# A nanobody against EthD, residue by residue

The target is the ethyl tert-butyl ether degradation protein EthD, or possibly one domain of it: MAAICIMYPAGAFNLKYFLNNHMPLVQDTWGSEGLESWEAIQLSPGVPYMLQLVLKFEKMQQWDAASTGPNANKVFDDIANFCSVQPEIMRGTIRDSHRTTLKEKKIFGS

The starting binder is a nanobody (VHH): QVQLQESGGGLVQAGGSLRLSCAASGNISRIYILGWYRQAPGKEREFVAAINYFGSTRYADSVKGRFTISRDNAKNTVYLQMNSLKPEDTAVYYCASQDGKYWGQGTQVTVSS

This is the structural model for those sequences.
Amino acid sequence: MAAICIMYPAGAFNLKYFLNNHMPLVQDTWGSEGLESWEAIQLSPGVPYMLQLVLKFEKMQQWDAASTGPNANKVFDDIANFCSVQPEIMRGTIRDSHRTTLKEKKIFGS
Amino acid sequence: QVQLQESGGGLVQAGGSLRLSCAASGNISRIYILGWYRQAPGKEREFVAAINYFGSTRYADSVKGRFTISRDNAKNTVYLQMNSLKPEDTAVYYCASQDGKYWGQGTQVTVSS
């Protein structure tokens, strides 16, 4: 599982546009190109970033294909509509994960 | 507003190597995907390789394993390392934004047998 962590720097940032316009565009564009899930995390004040977006793909190669593919420009070009500064990306492989099970159900054993 | 300038083309023997450079200047902060395209005489322009601002790459099948695209964001420069060159790689090579808005003037690559 690949994780793509996109950090949107502090500055003019339109959260309403990001949630209501940009993320639907991302889902429509990359949902059929291997995007499995995403989380948008509004960061607490005091750091140089406003928002962290985590995209998950089964394999890093799917991110590489999607983000250089024929539809990627419309996602990247849309950034100017909500963020005044270029985002930064960190990427990695998820080595392990666990969801703490509620008392009535386990997702998987350790 | 954006200028793309290729360099590094020339004449090389089959099996040889060549490295192309594409220097980008102007208002380039919002150009996320740059690529290499080539056009041989009498043929349509074809995709060779692309790289995005974040380092992800994509290649045409005909060049996979032989060509490597890379970028140096500090120099605003994209490179195409071409190894194991074949006569069929002979073409004018263009650097361009993937949306097709900006194109370089092209650099000639000639691979002799």

Residues are numbered sequentially along each chain, not by an antibody scheme. All structures and binding effects here are model predictions, and none comes from an experiment.

The site on the target includes a helical stretch from W63 to I79, broken by a loop at G69 and P70, along with loop residues Q86 and P87 and strand residues I89 and R91. The binder meets it with all three CDR loops. Each trial makes a replacement in the running best, initially the starting design, and is judged against it.

## The CDR loops along the helical stretch

Q: What happens with R58G in CDR2?

A: It is predicted to impair binding severely. The binder's arginine lies against target T68 and hydrogen-bonds to its backbone. With glycine, the model cannot place the binder reliably. Removing the side chain may both cost that contact and loosen the loop. The starting design stays.

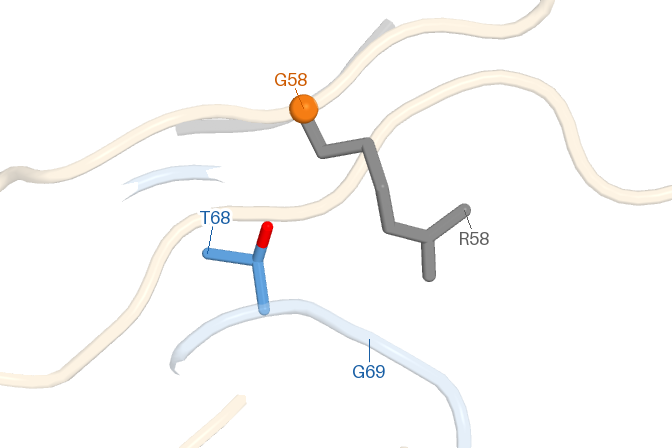
R58G near target T68 and G69, with the old side chain in gray, the new one in orange and target residues in blue. Throughout, dashed lines are the polar contacts of just the one model drawn; the description keeps to bonds found in a majority of the models.

Q: How does I33V in CDR1 fare?

A: This is a far better predicted binder and becomes the running best. Isoleucine touches target A72 and F76, whereas valine sits against T68, N73 and F76 and makes a backbone hydrogen bond to N73. Binder Y32 gains a backbone bond to N73 too, though binder S29 loses its bond to target Q86. The smaller side chain probably lets CDR1 settle closer to the helix.

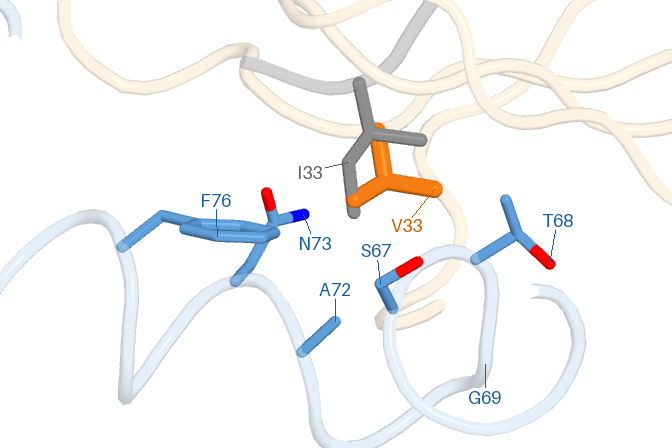
I33V among target T68, A72, N73 and F76.

Q: What does S56Y do in CDR2?

A: It is expected to hurt, and is not kept. Serine hydrogen-bonds to target W63 and D64. Tyrosine instead rests against W63, I89 and R91 and bonds to the I89 backbone. The added surface apparently does not repay the loss of a small, close polar partner.

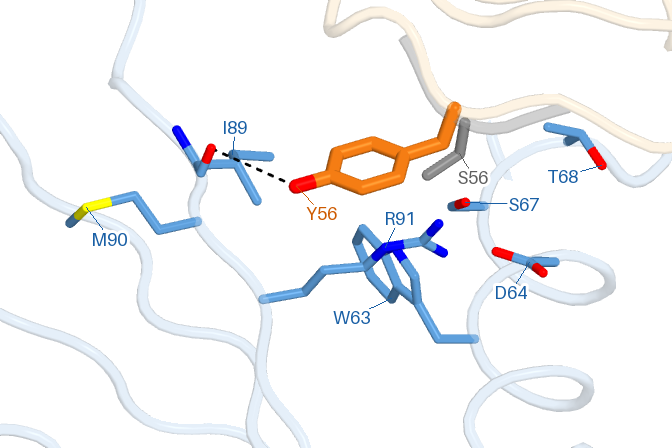
S56Y with target W63, D64, I89 and R91.

Q: Does S97G in CDR3 make a difference?

A: Predicted binding is about the same, so serine stays. It only grazes target N73, and glycine has no lasting contact, so there seems little to lose. Binder Y32 also gives up its backbone bond to N73 without evident cost.

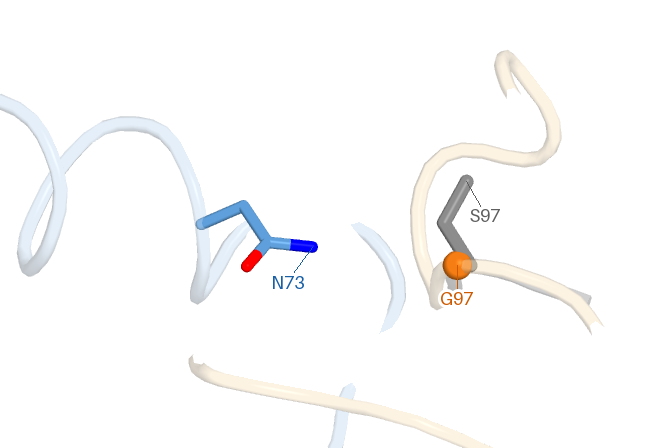
S97G beside target N73.

Q: What about Q98R, the next position along?

A: It is predicted to improve binding and is carried forward. Arginine keeps glutamine's hydrogen bond to the target T68 backbone and also lies along G69 and P70. Its longer chain plausibly helps by covering this loop. Elsewhere, binder V33 gains contact with target A72, while binder R58 stops hydrogen-bonding to T68.

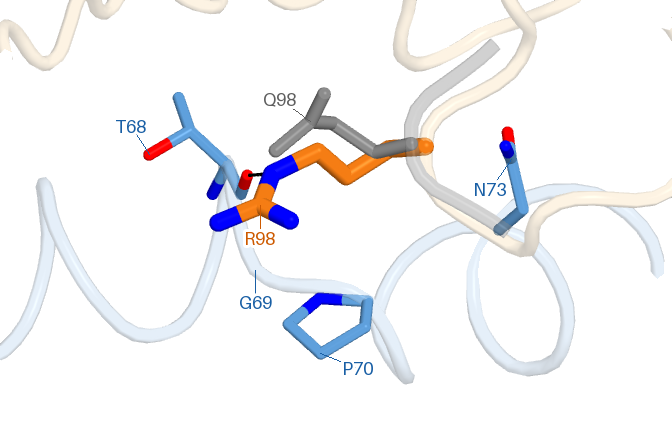
Q98R with target T68, G69 and P70.

## CDR1 and CDR2 around target F76 and Q86

Q: What is the effect of I31H in CDR1?

A: The variant is expected to be a much weaker binder and is set aside. Isoleucine merely brushes target N73. Histidine reaches F76, Q86, P87 and I89 and bonds to the P87 backbone, but binder Y32 loses its contact with F76 and its hydrogen bonds to N73 and Q86. The new contacts appear to come at the expense of more valuable ones.

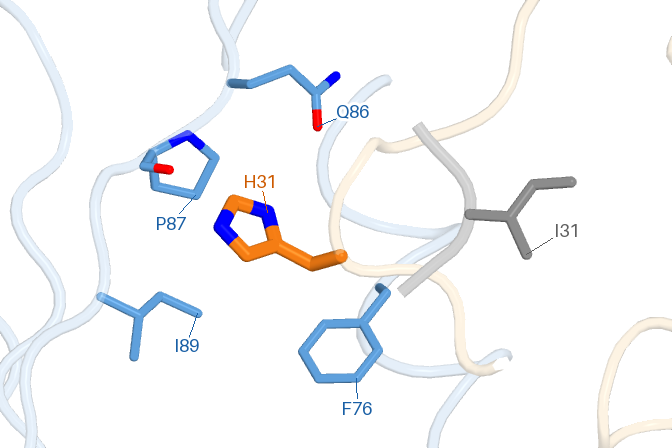
I31H with target F76, Q86, P87 and I89, the old binder laid onto the new pose.

Q: How does F54V in CDR2 turn out?

A: It is expected to hurt badly, so phenylalanine remains. The ring fits against a nonpolar patch formed by target F76, P87 and I89. Valine touches I89 and R91 instead, binder I31 moves onto F76 and P87, and binder Y32 loses its bonds to N73 and Q86. Valine is probably too short to span the patch.

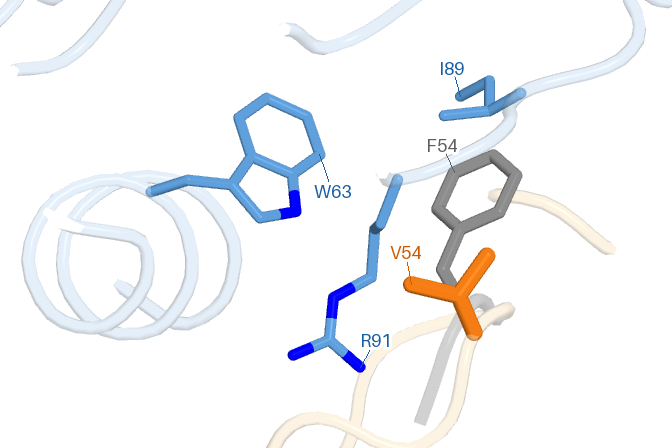
F54V with target W63, I89 and R91, the old binder laid onto the new pose.

Q: And F54Y?

A: It makes a far poorer predicted binder and is dropped. Tyrosine still meets target F76 and I89 but loses P87, and binder Y32 loses contact with target D77. The added hydroxyl may fit poorly here and shift the ring, although the contact changes look modest for so large a drop.

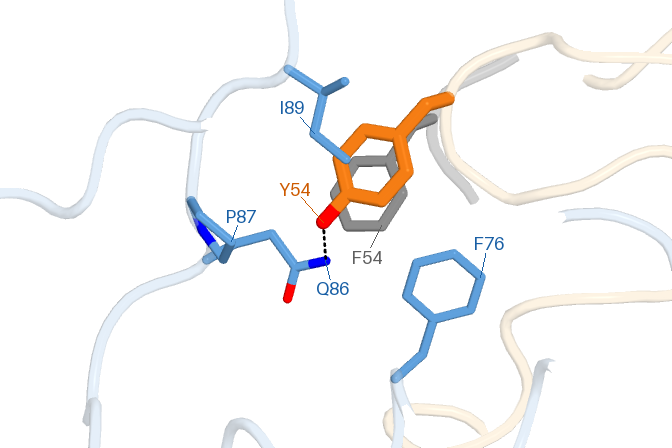
F54Y with target F76, P87 and I89.

Q: What does F54L do?

A: It is predicted to impair binding sharply, and the running best stands. The model finds no dependable arrangement for the complex, so new contacts cannot be read. Leucine is nonpolar but lacks a broad, flat ring, which suggests that hydrophobicity alone is not enough for this patch.

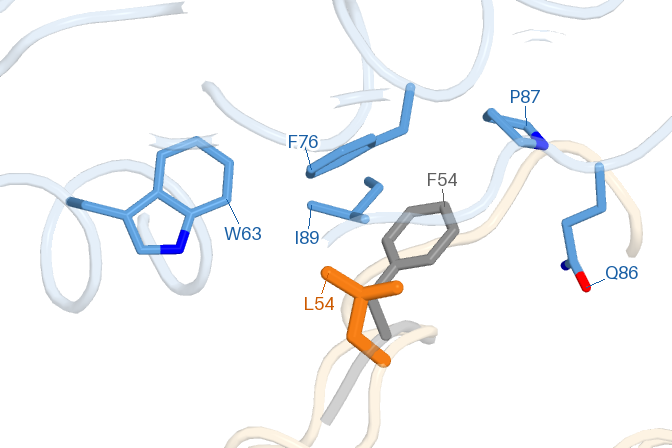
F54L near target F76, P87 and I89.

Q: What follows from Y53G in CDR2?

A: The design is expected to be a far weaker binder, and tyrosine stays. Its ring leans on target Q86, while glycine makes no persistent contact. Binder Y32 also shifts, gaining a hydrogen bond to target D77 but losing F76 and its bonds to N73 and Q86. Y53 may therefore brace the neighboring loop as well as touch the target.

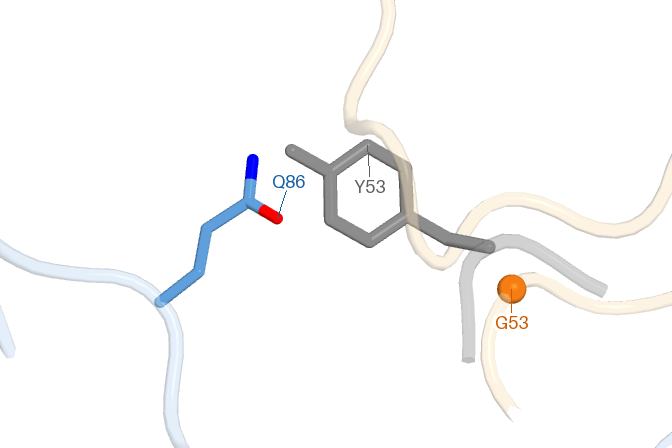
Y53G beside target Q86.

Q: How does Y32F in CDR1 compare?

A: It is expected to hurt greatly and is not adopted. Phenylalanine keeps tyrosine's contacts with target F76 and Q86, but the hydrogen bond to Q86, the backbone bond to N73 and the contact with D77 all disappear. Since the residues differ only by a hydroxyl, that group probably holds the ring in place through Q86.

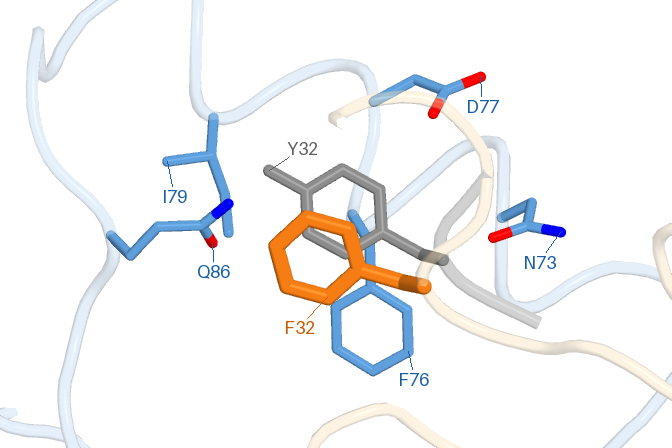
Y32F with target N73, F76, D77 and Q86.

## CDR2 beside target S67 and T68

Q: What happens with R58P?

A: This is a much poorer predicted binder and is discarded. In the running best, arginine rests against target A65, and proline touches T68 instead. Far along the interface, binder Y32 loses F76 and its bonds to N73 and Q86. Proline's constrained backbone may distort CDR2 and tilt the binder.

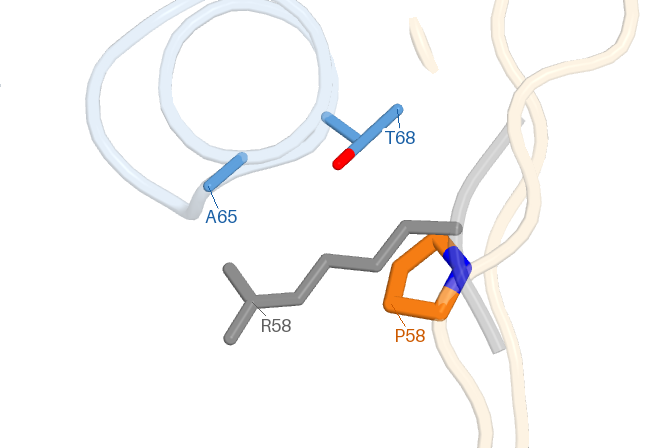
R58P with target A65 and T68.

Q: Does I51R change anything?

A: It is expected neither to help nor to hurt appreciably, and isoleucine is retained. Both side chains only skim target T68, and binder V33 loses its contact with target A72. Position 51 seems to contribute little directly.

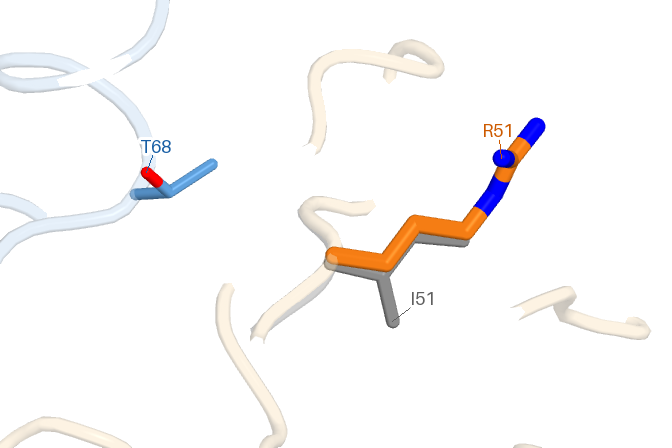
I51R near target T68.

Q: How does N52T fare?

A: It is predicted to impair binding heavily, so asparagine stays. Its amide hydrogen-bonds to both the side chain and the backbone of target S67, and it sits against T68. With threonine, the binder's placement becomes uncertain. A shorter, branched side chain probably cannot reproduce those bonds, despite being polar.

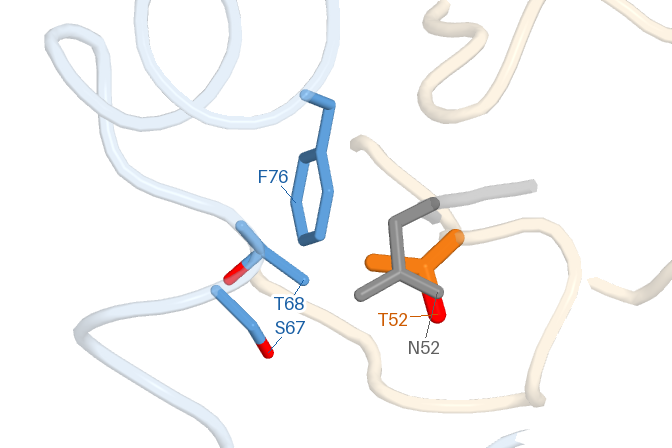
N52T near target S67, T68 and F76.

Q: What is the result of R58N?

A: It is expected to be a stronger binder and becomes the running best. Arginine's contact with target A65 gives way to light brushes with D64, A65 and T68, and binder S56 loses its bond to D64. The contacts do not explain the gain. Given the glycine and proline results, this position may need a residue that preserves backbone shape more than one that grips the target.

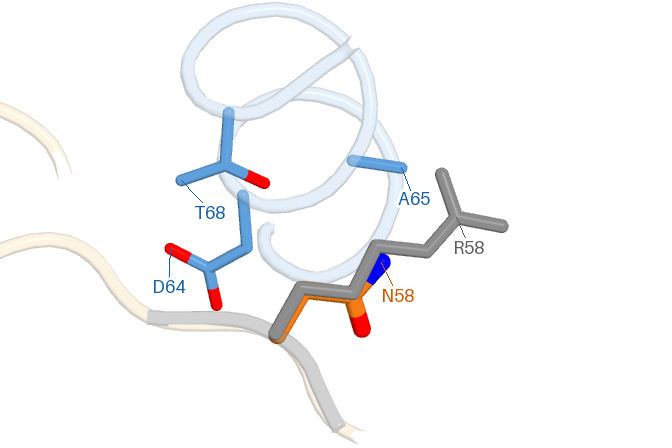
R58N with target D64, A65 and T68.

Q: What about N52L?

A: It is expected to hurt and is left behind. Leucine trades asparagine's bonds to target S67 for contact with F76, while binder V33 loses A72 and F76. Binder S56 picks up a bond to S67, apparently without making up the loss. As with threonine, the likely problem is the missing amide.

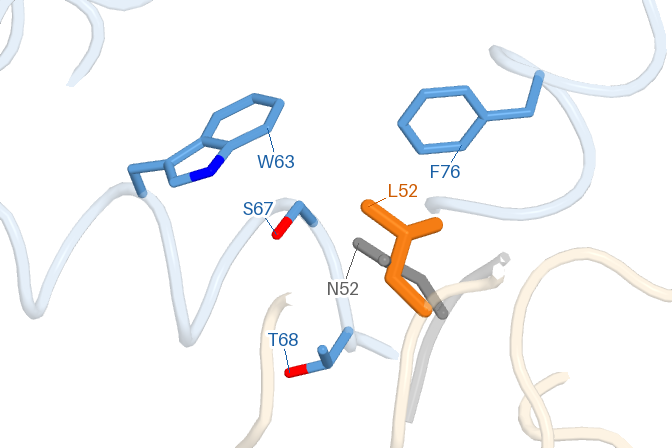
N52L with target S67, T68 and F76.

## CDR3 near target P70 and N73

Q: What does D99L do?

A: It gives a far poorer predicted binder, and aspartate remains. Aspartate touches target P70 and N73 only lightly. Leucine settles against P70, and binder S56 regains its bond to target D64, so the contacts do not account for the drop. This edge of the site may prefer a polar or acidic residue.

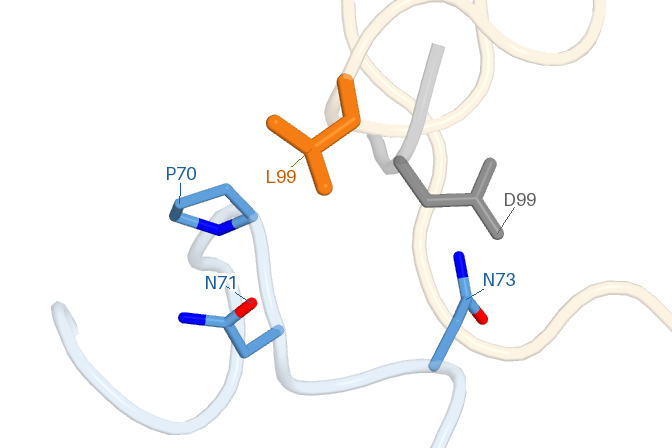
D99L with target P70, N71 and N73.

Q: And D99E?

A: Predicted binding is essentially unchanged, so it is not carried forward. The longer glutamate reaches target N73 and forms a hydrogen bond, to no clear benefit. Keeping the carboxylate may matter more than making that bond.

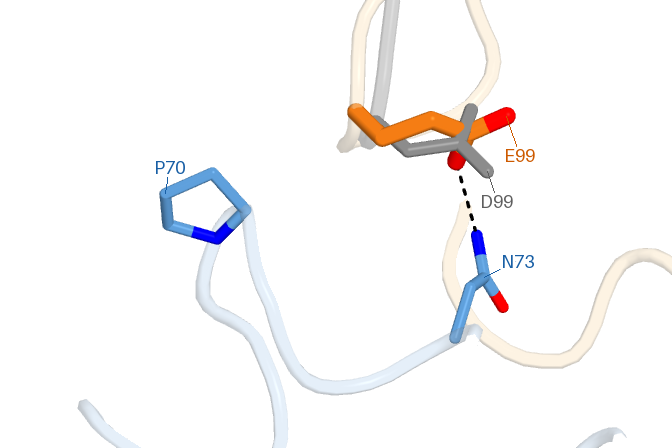
D99E with target P70 and N73.

## CDR2 at target P87 and I89

Q: How does F54W turn out?

A: It is about an equal predicted binder, and phenylalanine stays. Tryptophan preserves the contacts with target F76, P87 and I89 and adds a hydrogen bond to the P87 backbone. Unlike valine and tyrosine, it still spans the whole patch, which is probably why it is tolerated.

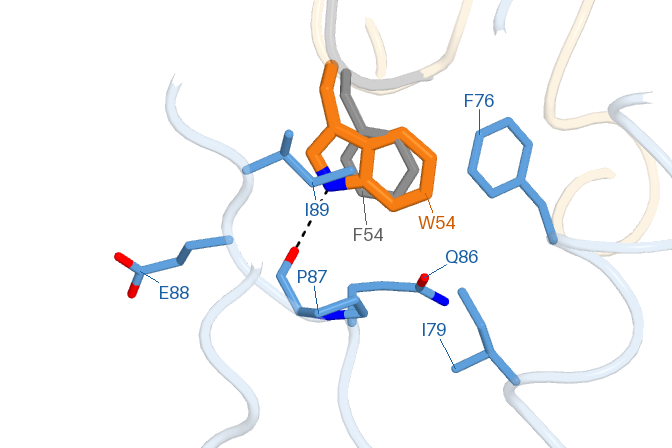
F54W with target F76, P87 and I89.

## What this target wants from a binder

The best design overall carries I33V+R58N+Q98R. It is a far better predicted binder than the start, and its interface is modelled with confidence.

Its sequence is: QVQLQESGGGLVQAGGSLRLSCAASGNISRIYVLGWYRQAPGKEREFVAAINYFGSTNYADSVKGRFTISRDNAKNTVYLQMNSLKPEDTAVYYCASRDGKYWGQGTQVTVSS

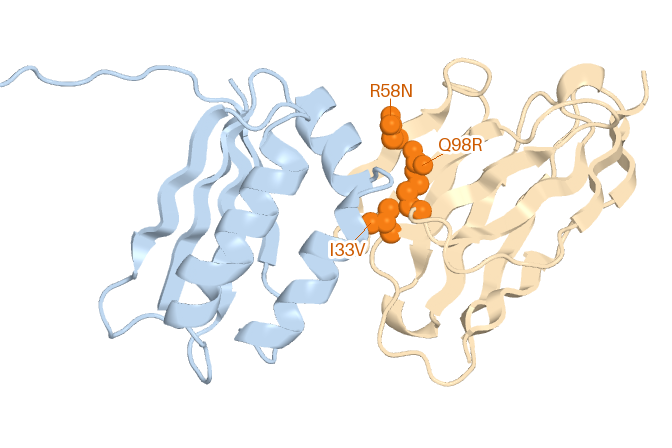
The whole final complex, with the target in pale blue, the binder in pale orange and side chains that differ from the start as orange spheres.

The predictions favor a binder that surrounds target F76. Binder position 54 needs a large ring that also reaches P87 and I89, with phenylalanine or tryptophan preferred over tyrosine, leucine or valine. Position 33 does best with the compact valine, close to the helix at N73. Tyrosines at 32 and 53 engage target Q86, and every variant that loses the Y32 hydrogen bond to Q86 is a much poorer predicted binder.

On the polar side, the predictions favor asparagine at binder 52 for target S67, serine at 56 near W63, and arginine at 98 along T68 to P70. Position 58 prefers asparagine and position 99 an acidic residue, while 51 and 97 tolerate the replacements tried.

They argue against glycine at 53, glycine or proline at 58, histidine at 31, tyrosine at 56, and leucine at 52 or 99. Extra contacts are not in themselves expected to help, particularly when they displace the ones that seat the binder.